The starting design was a 75-residue minibinder that sat against loops of a cupin type-1 domain-containing protein from Micromonosporaceae. All structures and binding effects described here were computed, and nothing was measured.

Target: MQLRRLPVTSPPIPQGGGRVRSAAGELAKIVDGGSYRYLAYLEFLPEAGRPRGNHYHAARTETLYVISGRLRGVFLDLDSGERVEALLEAGDLVTLAPRCAHVFQALERAQAVELADRPYDPADTFPCAVSDAAS

Starting design: DEQRRRLLTFFRNNLRFAAEQDRRNRGRYDRALARLEAASRRSPRAFRREARRAERLLERFYDANGLGFDGPPNQ

This is the structural model for those sequences.
């Protein structure tokens, strides 16, 4: 997985992405170029401890951009065994390669968009519990 | 159809996962999968009925374990 924060810059926004703020508000260039077959908006609510994820994909690459709020993310690369836990906030962009198991849990109400290179395929979604800290 | 086959794969993966994680109730997940596979061979209506049953069972499993379950897409 790759995690970065989109920098707040002056115009123009660099090719690699960024955020510009003005009296009109914020514009965030999340991606510019590439091929994407899926875009979804997600809301995360902290109540009841209802996380999203606990799965991986065998073929699909996903990118999550956090618009607002705070998420706890847990990521496990199934090939290397590397486990990462991260706090995600507005402006954070996480890219999940195939076979990266993941879960997101809201620490406060959060909004995000998800981009992917492939349409959603339930047959390419494999459950994998990563929210447990146990090895 | 192709969509039904993809949904069956989804349920198979999730019911097998639940059976591994919740050994006390393994028989429930195994039977749900067997019923769903048999229904898939009978008719689309039978498959939809058993898929709804399997979905409710998985919701209970995921909720009880704090894992969250969004279900398969409606498409």
């Amino acid at each position: 997985m790759q995690l970065r924060r989109l920098p707040v810059t002056s115009p123009p926004i660099p090719q690699g992405g960024g955020r510009v703020r003005s009296a009109a508000g914020e514009l965030a260039k999340i991606v510019d170029g590439g091929s994407y077959r899926y875009l979804a908006y997600l809301e995360f609510l902290p109540e009841a401890g209802r996380p999203r994820g606990n799965h991986y994909h065998a073929a699909r690459t996903e990118t999550l951009y956090v618009i607002s709020g705070r998420l706890r993310g847990v990521f496990l690369d199934l090939d290397s065994g590397e486990r990462v836990e991260a706090l995600l906030e507005a402006g954070d962009l996480v890219t999940l390669a195939p076979r990266c198991a993941h879960v997101f849990q809201a620490l406060e109400r959060a909004q995000a968009v998800e981009l992917a290179d492939r349409p959603y395929d339930p047959a390419d979604t494999f459950p994998c519990a990563v929210s447990d800290a146990a090895s | 159809d192709e969509q039904r086959r993809r949904l069956l794969t989804f349920f198979r993966n999730n019911l097998r996962f639940a059976a591994e994680q919740d050994r006390r109730n393994r028989g429930r997940y195994d039977r749900a999968l067997a019923r769903l596979e048999a229904a898939s061979r009978r008719s689309p209506r039978a498959f939809r009925r058993e898929a709804r049953r399997a979905e409710r069972l998985l919701e209970r499993f995921y909720d009880a374990n704090g894992l969250g379950f969004d279900g398969p897409p409606n498409q």

The binder's first helix lay along target residues D121 to P127. Its third helix and the loop after it met target R50 to N54, and the tail reached target Y120 and P122. Each variant was built on the running best, initially this design. Substitutions always refer to the binder.

The first variant was R6→M + L7→Q + L67→G. R6 had formed a salt bridge with target D121 and leaned on A123, L7 had grazed target P122, and L67's backbone had hydrogen-bonded to target N54. The combination was predicted to weaken binding greatly. No reliable bound arrangement emerged, so the cause could not be traced.

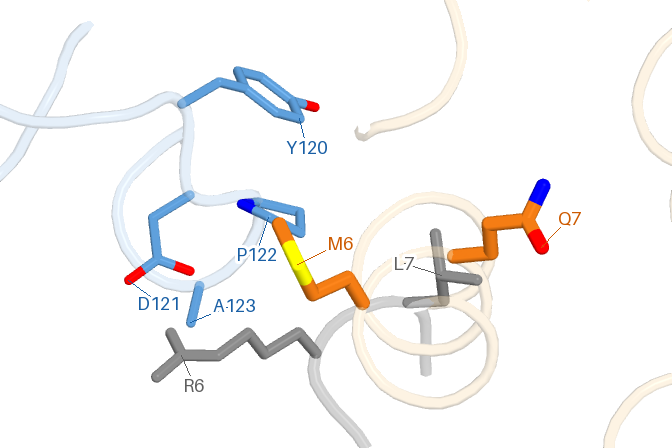
R6→M and L7→Q are shown near target Y120 to A123, with old side chains gray, new ones orange and target residues blue. In every panel, a dashed line is a polar contact in that particular model; a bond that most other predictions lack is treated as absent in the text.

R6→A + F17→L + G66→H changed the same arginine, a phenylalanine resting on target P127, and a glycine skimming target G49 and P51. Predicted binding weakened sharply, and the binder could not be placed with confidence. Shortening two interface side chains may have contributed.

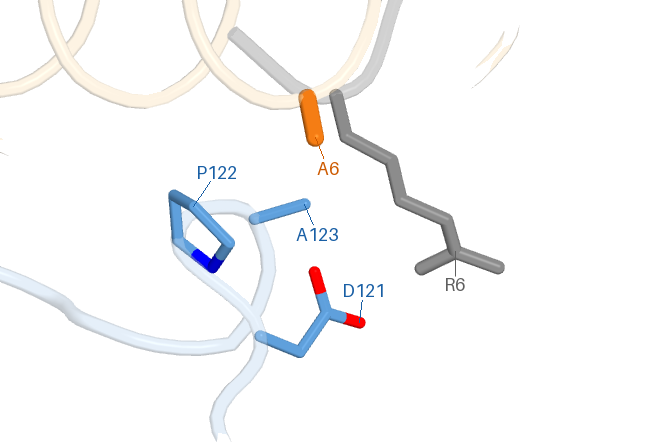
R6→A is shown with target D121, P122 and A123.

R6→E + F17→M + D63→Y revisited the contacts with target D121 and P127 and replaced an aspartate paired with target R50. This was predicted to weaken binding severely, leaving the complex uncertain. Glutamate could repel target D121, although that effect was not isolated.

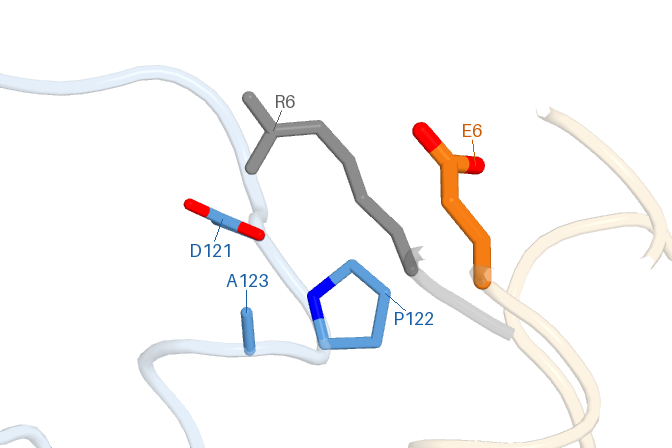
R6→E is shown beside target D121 to A123.

In L7→D + F10→L + F17→K, the old residues had all faced target prolines: L7 (lightly) and F10 at P122, and F17 at P127. Much weaker binding was predicted, without a trustworthy structure. Charged side chains are plausibly poor partners for nonpolar proline rings.

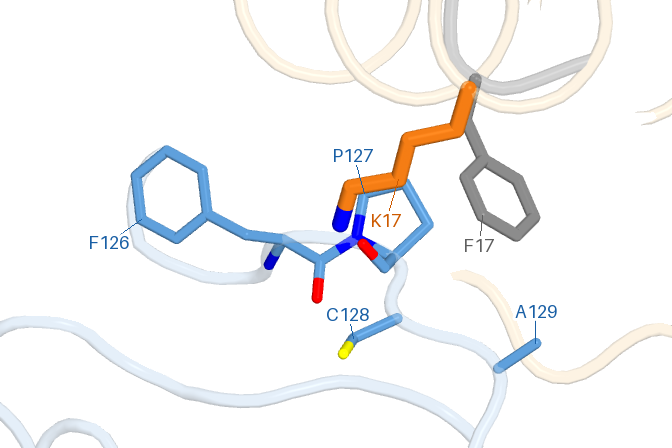
F17→K is shown near target F126 to A129, with the variant laid onto the earlier design's pose.

N74→D altered a tail residue with no lasting target contact. Predicted binding was essentially unchanged, and the starting design stayed. D74 touched target Y120, while binder R6, T9 and F10 traded contacts around target Y120 to A123, apparently with no net benefit.

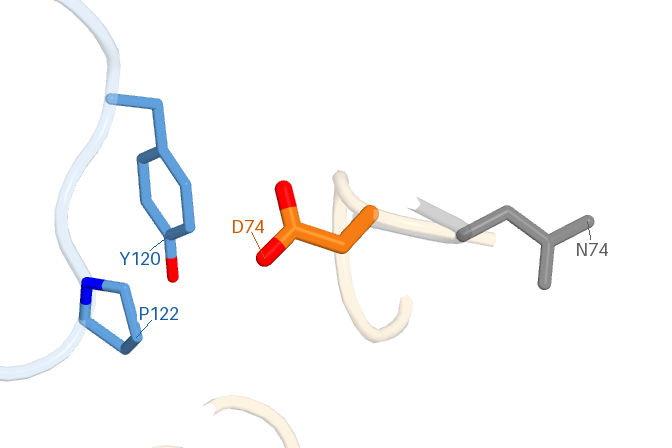
N74→D is shown with target Y120 and P122.

N14→Y replaced an asparagine lying against target P127. It was predicted to strengthen binding greatly and became the running best. The tyrosine spread across target T125, F126 and P127, and binder F10 also reached T125. A broad aromatic ring probably covered this largely nonpolar patch better than a small amide could.

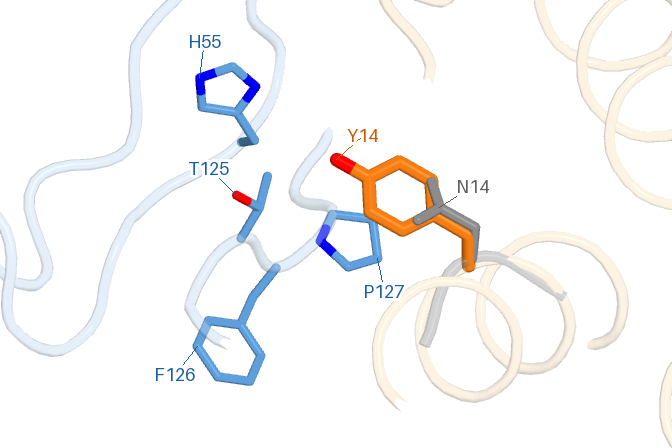
N14→Y is shown with target H55, T125, F126 and P127.

Next door, N13→R changed a residue touching target F126. The substitution was predicted to weaken binding and was not kept. Arginine hydrogen-bonded to the target backbone at P122, A123 and T125, but binder L7 and F10 lost contact with P122, and R6 with A123. In this setting, the new bonds may have come at the expense of existing packing.

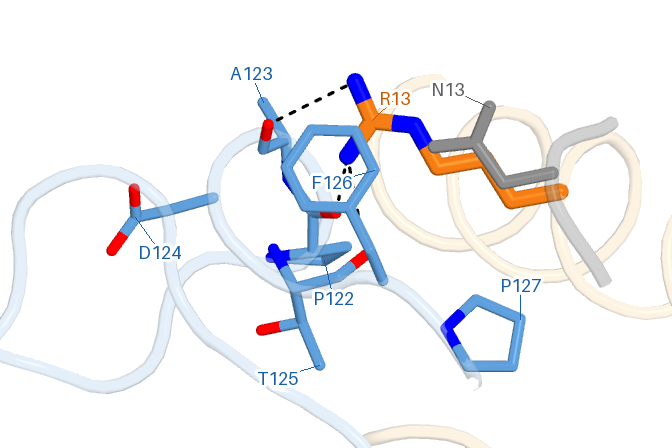
N13→R is shown along target P122 to P127.

R6→I + F10→Y + F17→L altered the binder's contacts with target D121 and A123, with P122 and T125, and with P127, respectively. A large loss of binding was predicted. With no dependable model of the complex, the three effects could not be separated.

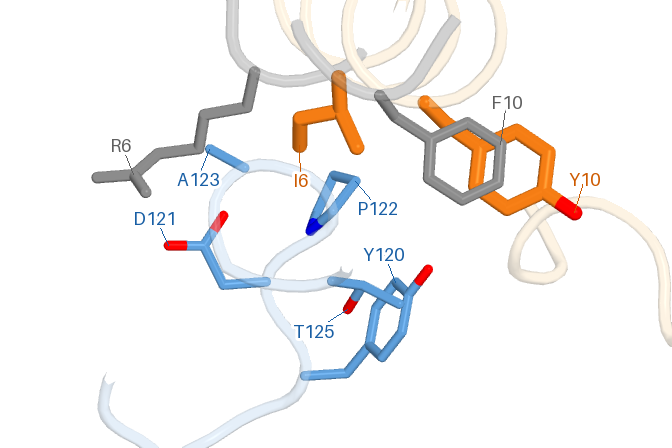
R6→I and F10→Y are shown near target Y120 to A123 and T125.

E59→F + D63→N + G68→I centred on target R50, which D63 had bridged and E59 and G68 had brushed. The set was predicted to weaken binding substantially. F59 found no steady partner, N63 hydrogen-bonded to R50, and I68 lay against it. Binder L67 lost its backbone bond to target N54, so a bulky, branched residue in place of glycine may have distorted the loop.

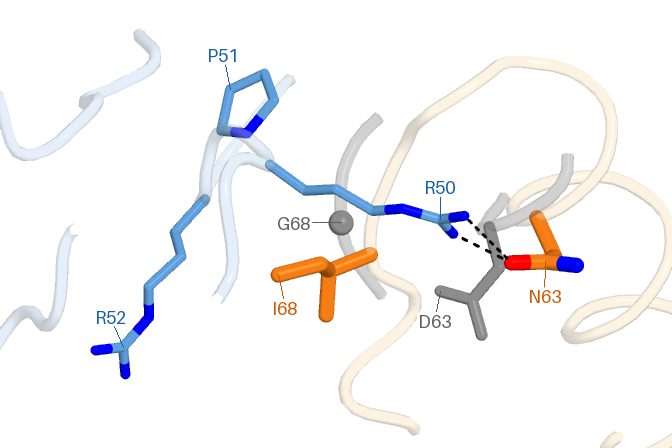
G68→I and D63→N are shown with target R50, P51 and R52.

R6→Y + F10→T + G68→D replaced the partner of target D121, the ring over target P122 and T125, and the glycine near target R50, P51 and G53. Binding was predicted to weaken greatly. No convincing placement was found to show why.

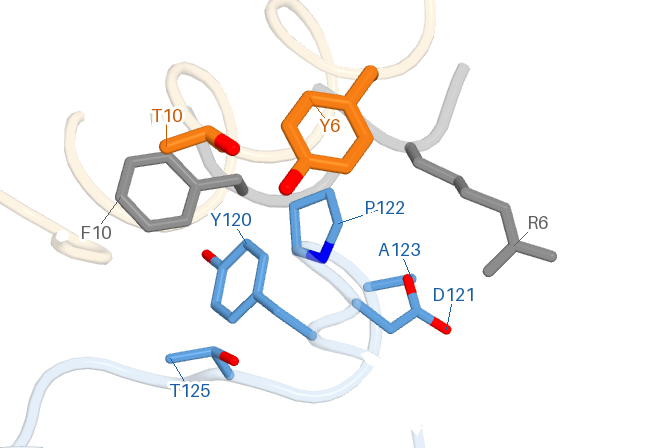
R6→Y and F10→T are shown near target Y120 to A123 and T125.

L67→I changed the residue whose backbone bonded to target N54. Weaker binding was predicted. Isoleucine still touched N54, but the hydrogen bond was gone, perhaps because branching close to the main chain disfavored the loop's shape.

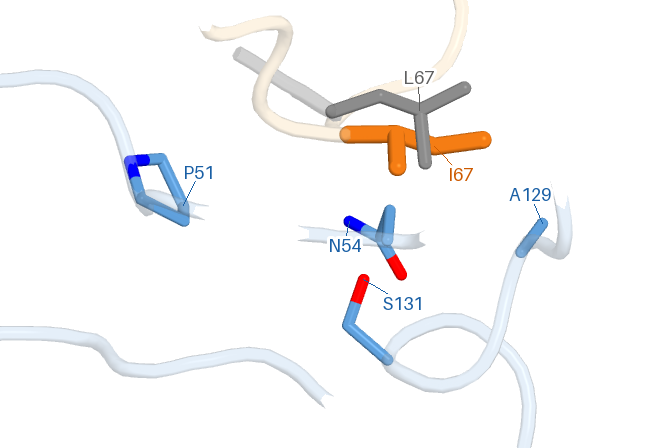
L67→I is shown with target P51, N54, A129 and S131.

Before D63→E + F69→K + D70→E, D63 had bridged to target R50, F69 had grazed it, and D70 had hydrogen-bonded to the backbone of target G53. Predicted binding stayed about level, and the running best was retained. E63 kept the salt bridge, K69 lay against R50, and E70 contacted target R52 instead of bonding to G53. Gains and losses may have cancelled.

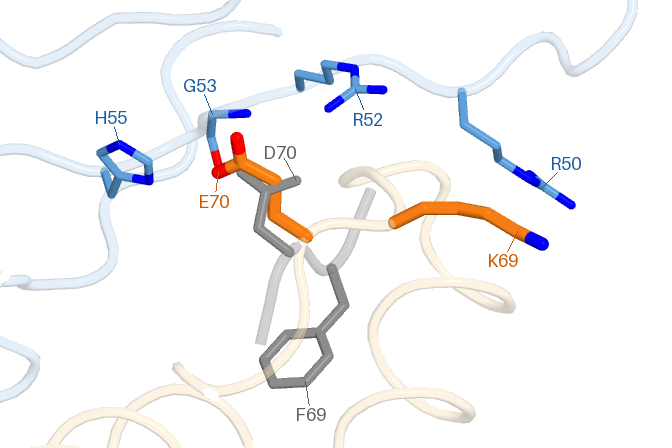
D70→E and F69→K are shown with target R50, R52, G53 and H55.

F10→V + N13→G + G68→A involved the residues against target P122 and T125, against F126, and near G53. The variant was predicted to weaken binding drastically and had no well-defined position on the target. Smaller side chains and a helix-destabilizing glycine could both have hurt.

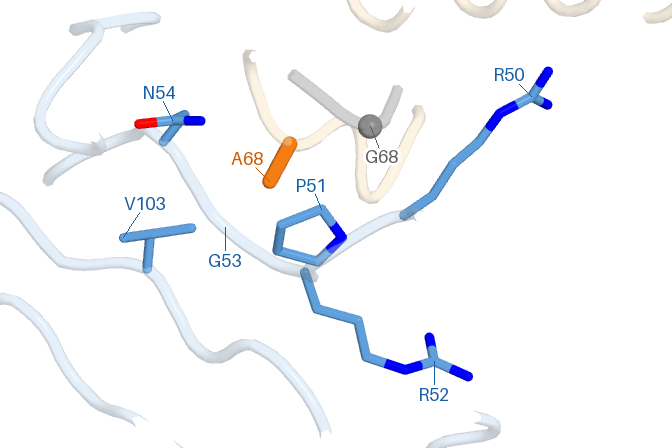
G68→A is shown near target R50 to N54 and V103.

R6→L + Y14→W + L67→Q changed the partners of target D121, of T125 to P127, and of N54. Here the prediction was far weaker binding. The complex was too uncertain to tell whether tryptophan itself fitted.

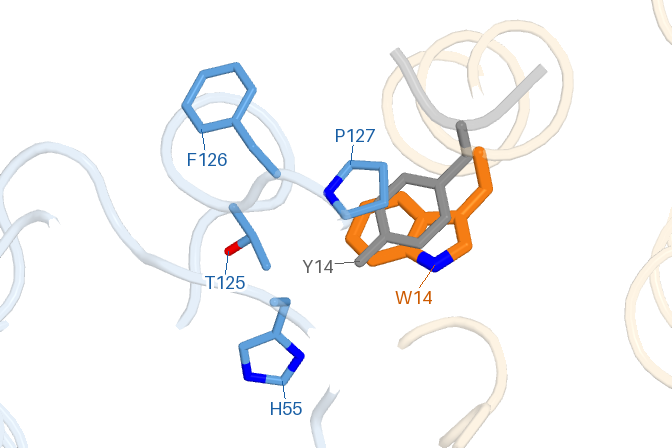
Y14→W is shown with target H55 and T125 to P127.

F10→L, this time alone, replaced the ring against target P122 and T125. It was predicted to weaken binding. Leucine kept both contacts, but binder Y14 lost target F126, and binder D70 lost its bond to target G53. The larger ring may have helped seat the rest of the interface.

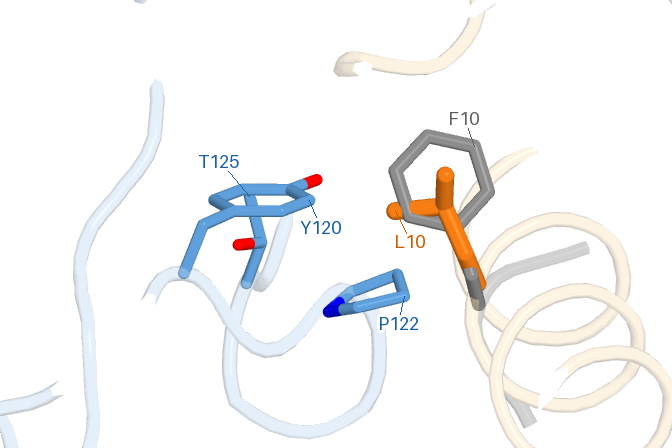
F10→L is shown with target Y120, P122 and T125.

In Q21→R + Y62→F + N74→D, only Y62 had been touching the target, faintly, at P127. Together they were predicted to strengthen binding, and this became the running best. F62 remained marginal and neither R21 nor D74 made a steady contact, so the contacts did not explain the gain.

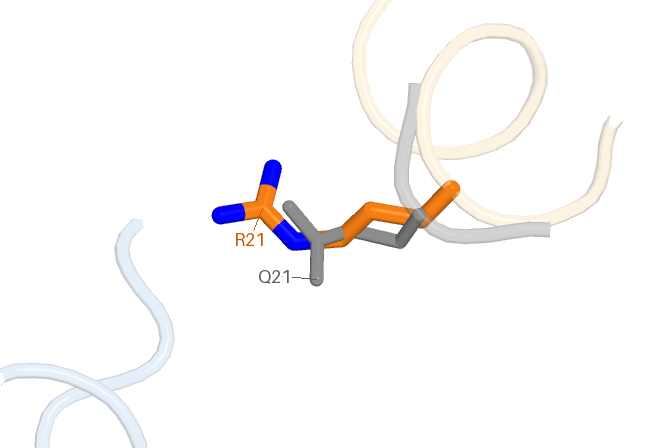
Q21→R is shown, with no target residue close enough to draw.

N13→R + D63→Y + P73→A replaced residues that had met target F126, R50 and Y120, respectively. This combination was predicted to strengthen binding and was carried forward. R13 bonded to the target backbone at A123 and T125 and lay over F126 and P127. Y63 rested against R50 without a salt bridge, and A73 had no steady contact. The backbone bond to target N54 passed from binder L67 to G68. Unlike with N13→R alone, binder L7 and F10 stayed on target P122, which may have mattered, though no single substitution could be credited.

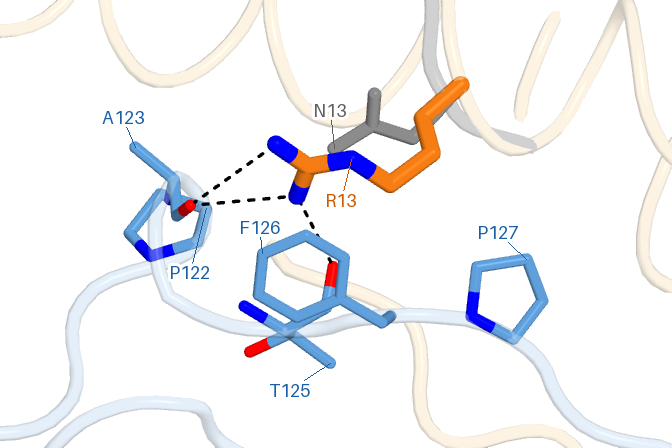
N13→R is shown with target P122, A123 and T125 to P127.

That variant was the overall best, with a confidently modelled interface and much stronger predicted binding than the start. It carried N13→R + N14→Y + Q21→R + Y62→F + D63→Y + P73→A + N74→D. In its model, binder R21 also formed a salt bridge with target D132, and binder Q75 hydrogen-bonded to target Y38.

Final design: DEQRRRLLTFFRRYLRFAAERDRRNRGRYDRALARLEAASRRSPRAFRREARRAERLLERFFYANGLGFDGPADQ

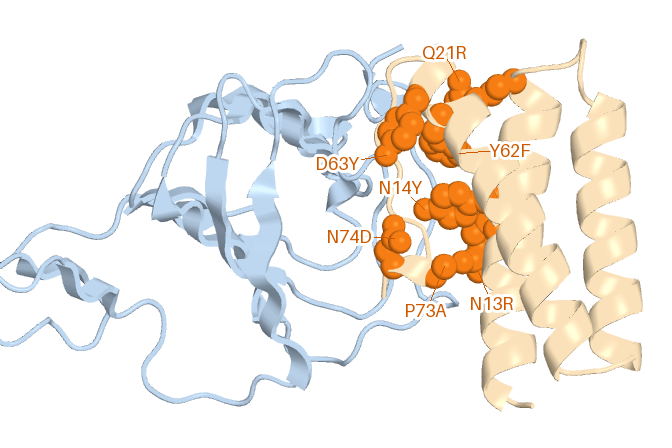
The whole final complex is shown with the target pale blue, the binder pale orange, and side chains that differ from the start as orange spheres.

Overall, the predictions favored aromatic side chains along the target's P122 to P127 stretch. The clearest evidence was for tyrosine over asparagine at binder position 14 and phenylalanine over leucine at position 10. They also favored keeping binder R6 and F17, with the caveat that every variant altering either carried other substitutions too. Arginine at binder position 13 could reach the target backbone, but appeared in an improved design only alongside other changes.

At the target's R50 to H55 loop, the favored designs kept a backbone hydrogen bond to N54, with leucine at binder position 67 and glycine at 68. Binder position 63 could meet target R50 with either an acid or, in the best combination, a tyrosine. The predictions argued against isoleucine at 67, against shrinking the aromatic residues of the first helix, and against changing several of that helix's contacts at once.